Engineer: A tyrosine follows a tryptophan and a proline in a loop of our target, a bacterial bifunctional deaminase-reductase C-terminal domain-containing protein. The binder is a nanobody, numbered sequentially rather than by an antibody scheme.

Target: MKCSVFIATSADGYIATPEGGVDWLQTAGNPKAEMGNNADMGFNAFIDSVDCMIMGRKCMEVIAAMHLTPEQWPYRDLPIVVLSKTVRKPLKGLGYHAEIFASDIGDLIKDLEGRGLKHAYVDGGATITSFINRRLINEMTITQAPILLGNGIPLFGTLEHSVMLEKPESMVFPNGFIQYTYSVGYT

Starting nanobody: QVQLVETGGGLVQPGGSLRLSCTASGFTFGAYVDHWVRQAPGKGLEWLSSISYYRGRTSYADSVKGRFTISRDNAKNTLYLQMNSLQPDDTAVYFCARIYLIAGVPTGEYWGQGTQVTVSS

This is the structural model for those sequences.
């Protein structure tokens, strides 16, 4: 199973303010810039390339707090798996197809493969870190906003080993955002 | 700043039609989903219809399915709601709303000021 990351960060490596806020994404850079066909910065092509979504409890809580209706939901009809040993039900506002998974990540991957799923969208800093430490992340696309937050929730927690990133691709958008994609080389 | 402005409301007789417009400004990048929502006198908000930026997928509440049509002209940055076969219980303030995404992250929800639709003889 292929696991990919698609995530926005500040230039200093945070995915959210300490309070979990993401409003800085709207105001960073030049919000009046003409983006043309890149208005979504590649999100729609990415979301169409995956067949499930995996996130942690904190990521679930952030998304649920936005109170998105099913009609406002941007993640298509993707099955969503929330990794939690303590929460028994998805929070209200997480979308239609969320489920809680409390067992080992390796068992999750086998279960998803048994369902015929081939490409997971892995979201949330703690979940991404855990997947990297298990050598499960194959690809990362990081969209860097042109802002220093100074403090916040980091994209990566503690990695057990350094991990090499390979086959770089990048794009600079007219609004000042920089996107880079890497393959992950575990050695 | 992001602004949404509704127009096209008014008084119409039962069985009549109206077309509402919602013009967006300040939206130069990101992905979004646009909605029509109404609030009848003394009631809560009722979601009516949505249209996605991506591929123009639409959805409708059962209460308006077959009578209302959502559409969007991206060149004019304008959202429309065609309302046919209007009945007195369609009387409400009609709002457009937009959910804004930056690189896949839902970053905000924006609302217009609303336009009054009154259906009465």

Analyst: Every structure and outcome here is a computed prediction, and none comes from an assay. Each mutant is built on and compared with the baseline, the best design so far. The starting nanobody has no reliable pose, so its contacts are unknown.

Engineer: What happens with Y to T at position 54 in the binder's CDR2, plus V to M at position 105 in CDR3?

Analyst: The modelled interface stays about the same. The pose is still uncertain, and neither mutation is kept.

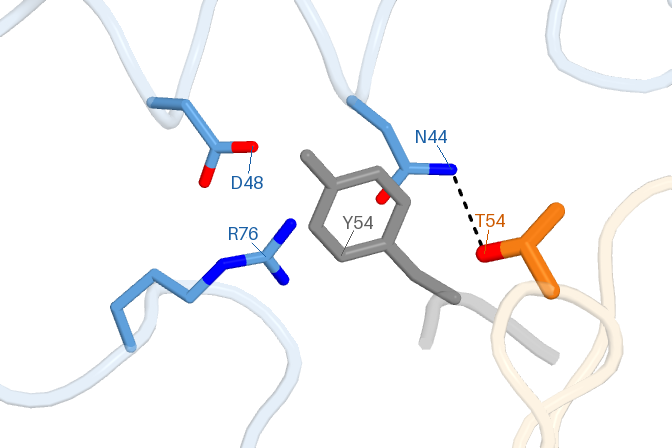
Y to T at position 54 is shown with target N44, D48 and R76, with the old side chain gray, the new one orange and target residues blue. Each close-up shows one of several predicted models, with close polar atoms joined by dashes; the text counts only contacts that most of the models share.

Engineer: How about G to Q at position 104 and Y to H at position 110, both in CDR3?

Analyst: The modelled interface deteriorates. There are no dependable contacts to explain why or to single out either mutation.

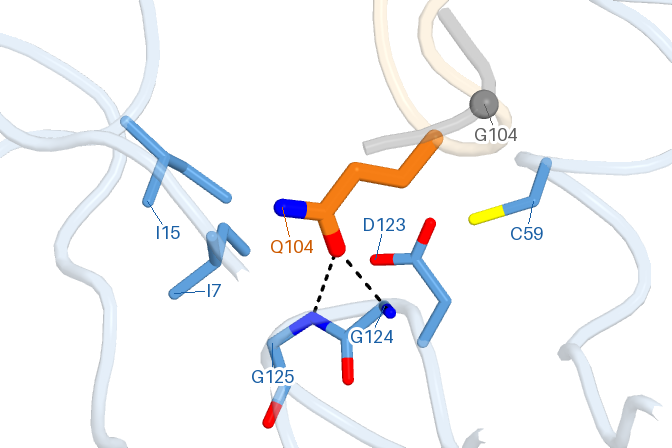
G to Q at position 104, with the old binder laid onto the new pose, appears among target I7, I15, C59 and D123.

Engineer: And F to D at position 29 in CDR1, with T to R at position 107 in CDR3?

Analyst: With this pair the modelled interface also deteriorates. Both add a charge, but without a trustworthy pose the cause stays open.

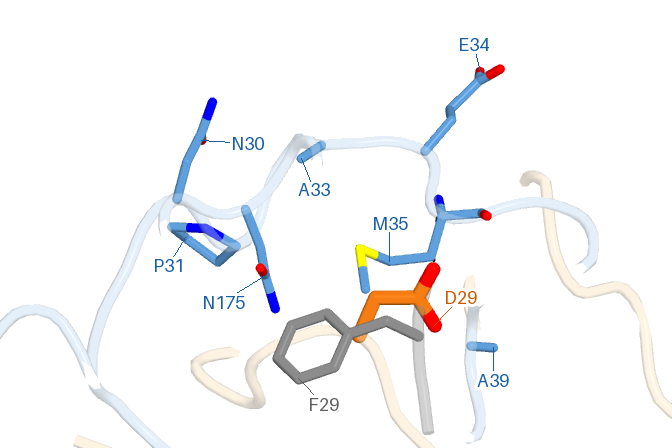
F to D at position 29 is drawn with target N30, P31, M35 and N175.

Engineer: What does V to L at position 105 do alone?

Analyst: It leaves the modelled interface essentially unchanged. The longer hydrophobic side chain does not settle the pose.

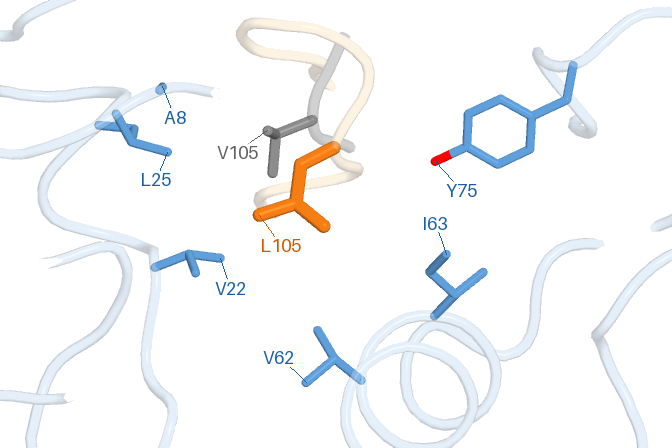
V to L at position 105 is shown with target V22, L25, I63 and Y75.

Engineer: Suppose we combine F to V at position 29 with V to E at position 105.

Analyst: The modelled interface holds about level. Binder V29 grazes target A39, while binder E105 rests against target V22 and L25, close to D123. Repulsion between the two acids may offset that packing.

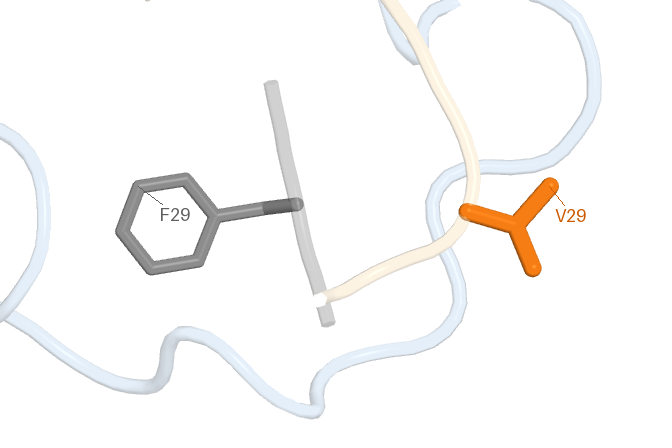
F to V at position 29 appears with the old binder laid onto the new pose and no target residue close enough to draw.

Engineer: What about G to I at position 30 in CDR1?

Analyst: The modelled interface shows no real change. Binder I30 meets target A39, apparently too little to matter, and the starting design remains the baseline.

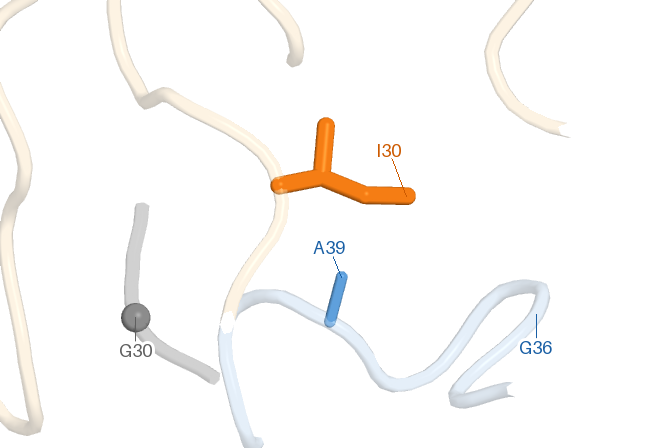
G to I at position 30, with the old binder laid onto the new pose, is drawn with target G36 and A39.

Engineer: How does P to L at position 106 in CDR3 fare?

Analyst: The modelled interface improves, and this mutant becomes the baseline. Binder L106 lies against the target's helical residues I63 and M66. Leucine probably reaches this hydrophobic patch better, and removing the proline ring may also free the loop's backbone.

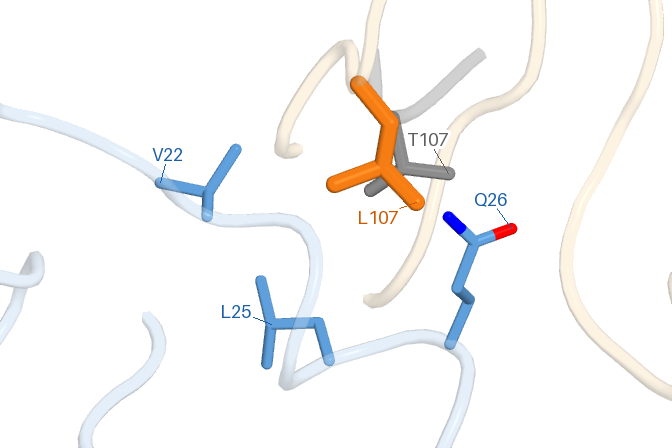
T to L at position 107 is drawn with target V22, L25 and Q26.

Engineer: Set that baseline aside for a moment and take the mutant that comes just before it, built on the starting design: A to R at position 31 in CDR1, with T to L at position 107. How does it compare?

Analyst: Against the start, the modelled interface deteriorates, with no credible pose to explain it. Neither mutation is kept, so only L106 goes forward.

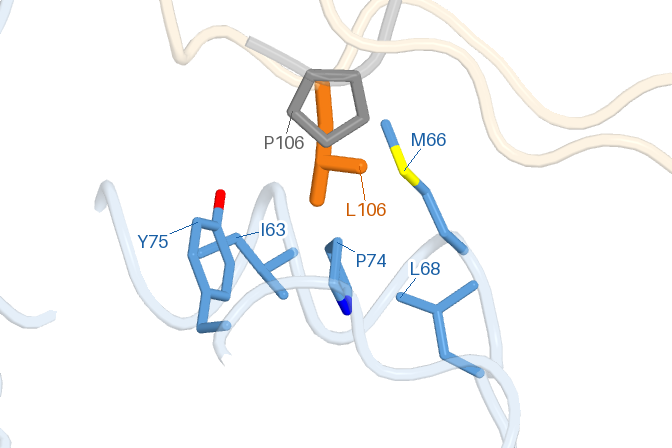
P to L at position 106 is shown with target I63, M66, L68, P74 and Y75.

Engineer: Take A to I at position 31 and E to I at position 109. Binder A31 only brushes target D40, F43 and N44, and binder E109, in CDR3, skims target M66 and Q72.

Analyst: Together they improve the modelled interface, and both join the baseline. I31 sits against target A39 and D40, and I109 against target M66 and L68. The backbone of binder G104 gains a hydrogen bond to target Y75, while binder G30 loses one to target A39. Fuller packing is the likely benefit, though the credit cannot be divided.

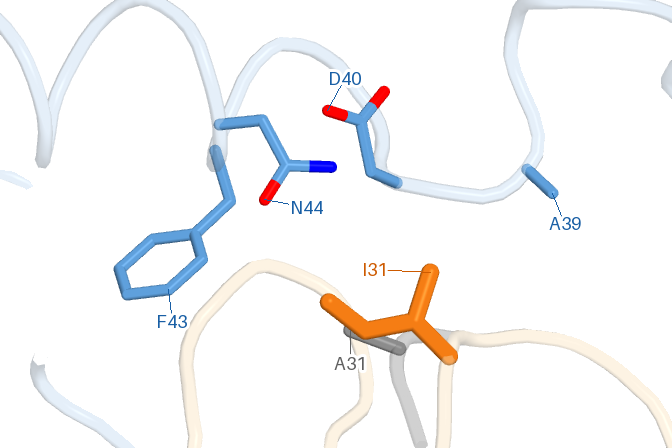
A to I at position 31 appears with target A39, D40, F43 and N44.

Engineer: Now V to L at position 105 comes with Y to K at position 110. Binder V105 touches target V22 and L25, and binder Y110 hydrogen-bonds to target Q26.

Analyst: The modelled interface deteriorates sharply, and the pose becomes unreliable. Losing the tyrosine may be responsible, but leucine's earlier neutrality comes from a design with no settled pose, so it is not cleared.

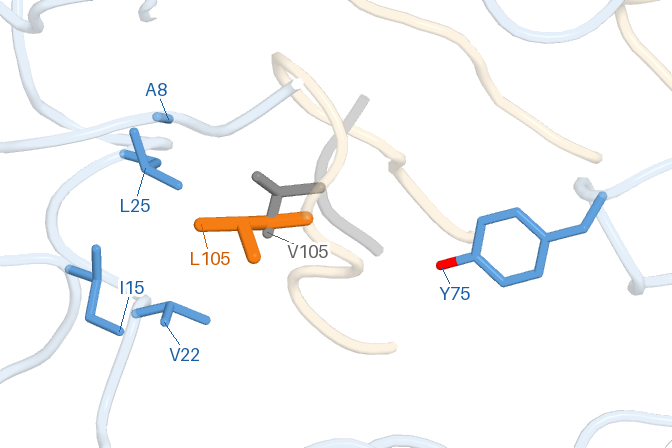
V to L at position 105 is drawn with target A8, I15, V22, L25 and Y75.

Engineer: What about F to W at position 29? The phenylalanine contacts target P31 and N175.

Analyst: Here the modelled interface improves, and W29 is carried forward. It hydrogen-bonds to the backbone of target L25 and nestles against the target's Q26 through P31, plus M35, M41, N175 and F177. The larger indole plausibly fills this loop-rich region, and it offers a hydrogen-bond donor that phenylalanine lacks.

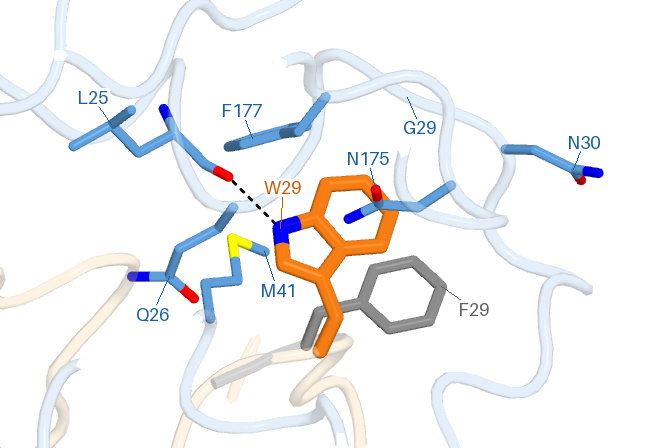
F to W at position 29 is shown with target L25, Q26, M41, N175 and F177.

Engineer: And I to V at position 99 in CDR3, where the isoleucine leans on target Q72 and P74?

Analyst: The modelled interface is much as before, so the baseline keeps I99. Valine retains only target P74, suggesting that the contact with Q72 contributes little.

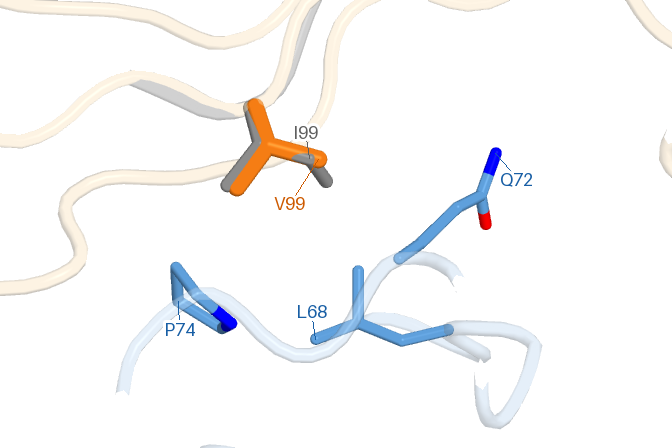
I to V at position 99 appears with target L68, Q72 and P74.

Engineer: Consider W to Q at position 29 with I to E at position 31. The tryptophan has that broad set of contacts, and the isoleucine touches target A39 and D40.

Analyst: The modelled interface deteriorates greatly. Binder Q29 trades those contacts for hydrogen bonds to target E34 and the M35 backbone. Binder E31 hydrogen-bonds to target N44 but sits beside the acidic D40. Lost aromatic packing and charge repulsion could both contribute.

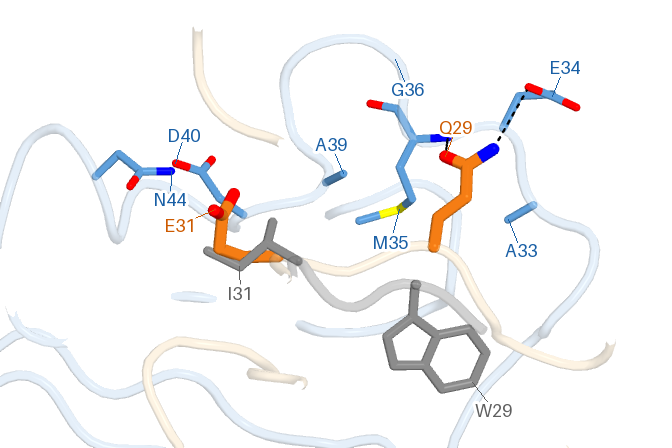
W to Q at position 29 and I to E at position 31 are drawn with target E34, M35, D40 and N44.

Engineer: What if W to Y at position 29 comes with T to R at position 107? The tryptophan lies along the target's Q26 through P31, and the threonine touches target V22.

Analyst: The modelled interface deteriorates. Binder Y29 keeps much of the packing and hydrogen-bonds to the target backbone, and binder R107 forms a salt bridge with target D23. However, binder I99, L101 and A103 lose contact with target P74, Y75 and M41, respectively. Looser CDR3 packing may outweigh the polar gains.

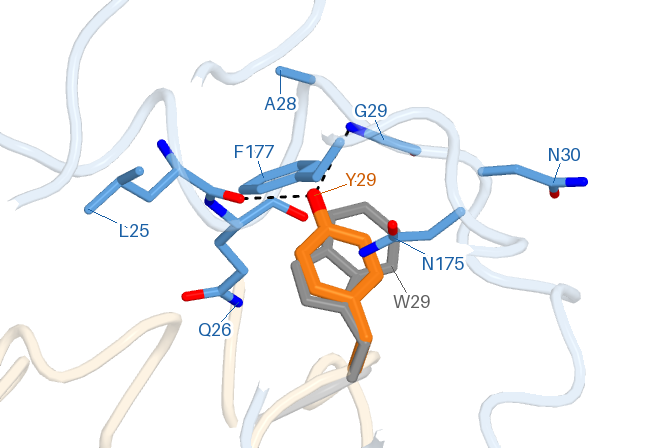
W to Y at position 29 is shown with target L25, Q26, G29, N175 and F177.

Engineer: How about G to E at position 104? The glycine's backbone hydrogen-bonds to target Y75.

Analyst: That single mutation makes the modelled interface deteriorate severely, leaving no dependable pose. The glutamine mutant also fares poorly, though with a second mutation, so this position may lack room for a side chain or need glycine's backbone angles.

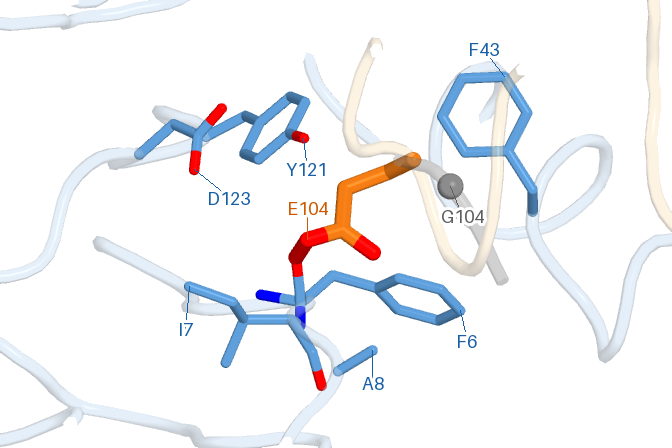
G to E at position 104 appears with target F6, A8, F43, Y121 and D123.

Engineer: Pair W to Y at position 29 with L to P at position 106. The tryptophan's contacts are as before, and the leucine touches target I63, M66, P74 and Y75, with its backbone hydrogen-bonded to Y75.

Analyst: The modelled interface deteriorates by a wide margin. Binder Y29 again bonds to the target backbone, but binder P106 loses target I63, P74 and the hydrogen bond to Y75. Proline is shorter and has no backbone NH, which fits the earlier preference for leucine, although the tyrosine may share the blame.

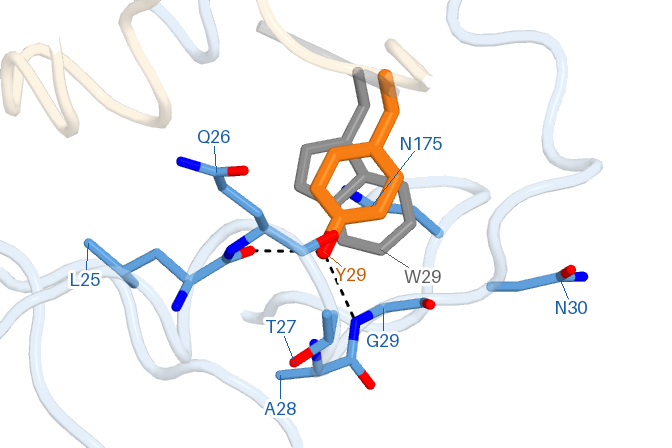
W to Y at position 29 is drawn with target L25 through N30 and N175.

Engineer: What about V to D at position 33 in CDR1 and Y to E at position 100 in CDR3? The valine has no consistent target contact, and the tyrosine rests on target Q26.

Analyst: The modelled interface improves, and both mutations enter the baseline. Binder E100 hydrogen-bonds to target Q26, while binder D33 just reaches target W73 and P74. Binder Y53 gains packing with target F43 and N44 and a hydrogen bond to the P74 backbone. The benefit may be partly indirect, and neither mutation is isolated.

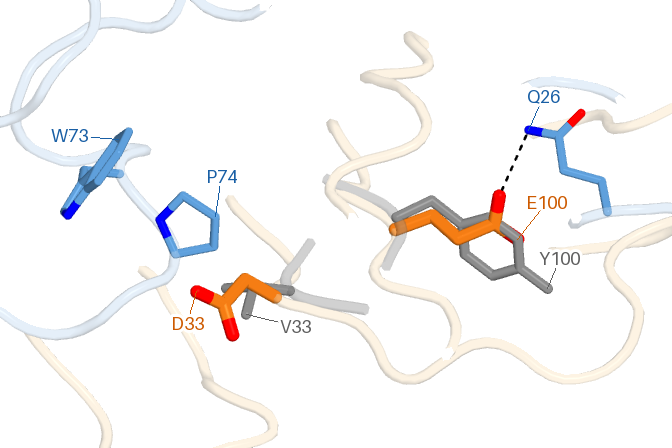
Y to E at position 100 and V to D at position 33 are shown with target Q26, W73 and P74.

Engineer: Which design is best overall?

Analyst: That one, carrying W29, I31, D33, E100, L106 and I109. Its modelled interface improves greatly over the start and is predicted with confidence.

Its sequence is: QVQLVETGGGLVQPGGSLRLSCTASGFTWGIYDDHWVRQAPGKGLEWLSSISYYRGRTSYADSVKGRFTISRDNAKNTLYLQMNSLQPDDTAVYFCARIELIAGVLTGIYWGQGTQVTVSS

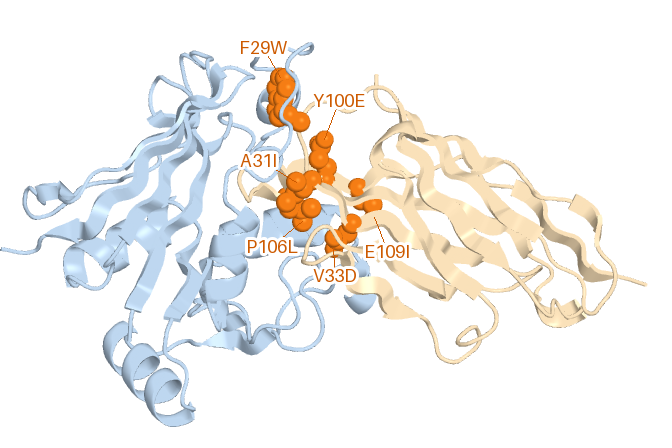
The whole complex shows the target in pale blue and the binder in pale orange, with side chains that differ from the start as orange spheres.

Engineer: So what does this target want from a binder?

Analyst: The predictions most clearly favor tryptophan at binder position 29, spanning the target's loops and bonding to its L25 backbone, and leucine at 106, against target I63 and M66. They also favor glycine at 104, whose backbone joins that of 106 in bonding to target Y75.

Isoleucines at binder positions 31 and 109, and acids at 33 and 100, are supported only as pairs. The favored design also keeps the hydrophobic L101, I102 and V105 in CDR3, a hydrogen bond from Y110 to target Q26, and a salt bridge from R55 to target D48.

The predictions argue against proline at 106 and glutamate at 104. Less certainly, they disfavor smaller polar residues at 29, an acid at 31 beside target D40, and replacing the binder's T107 or Y110.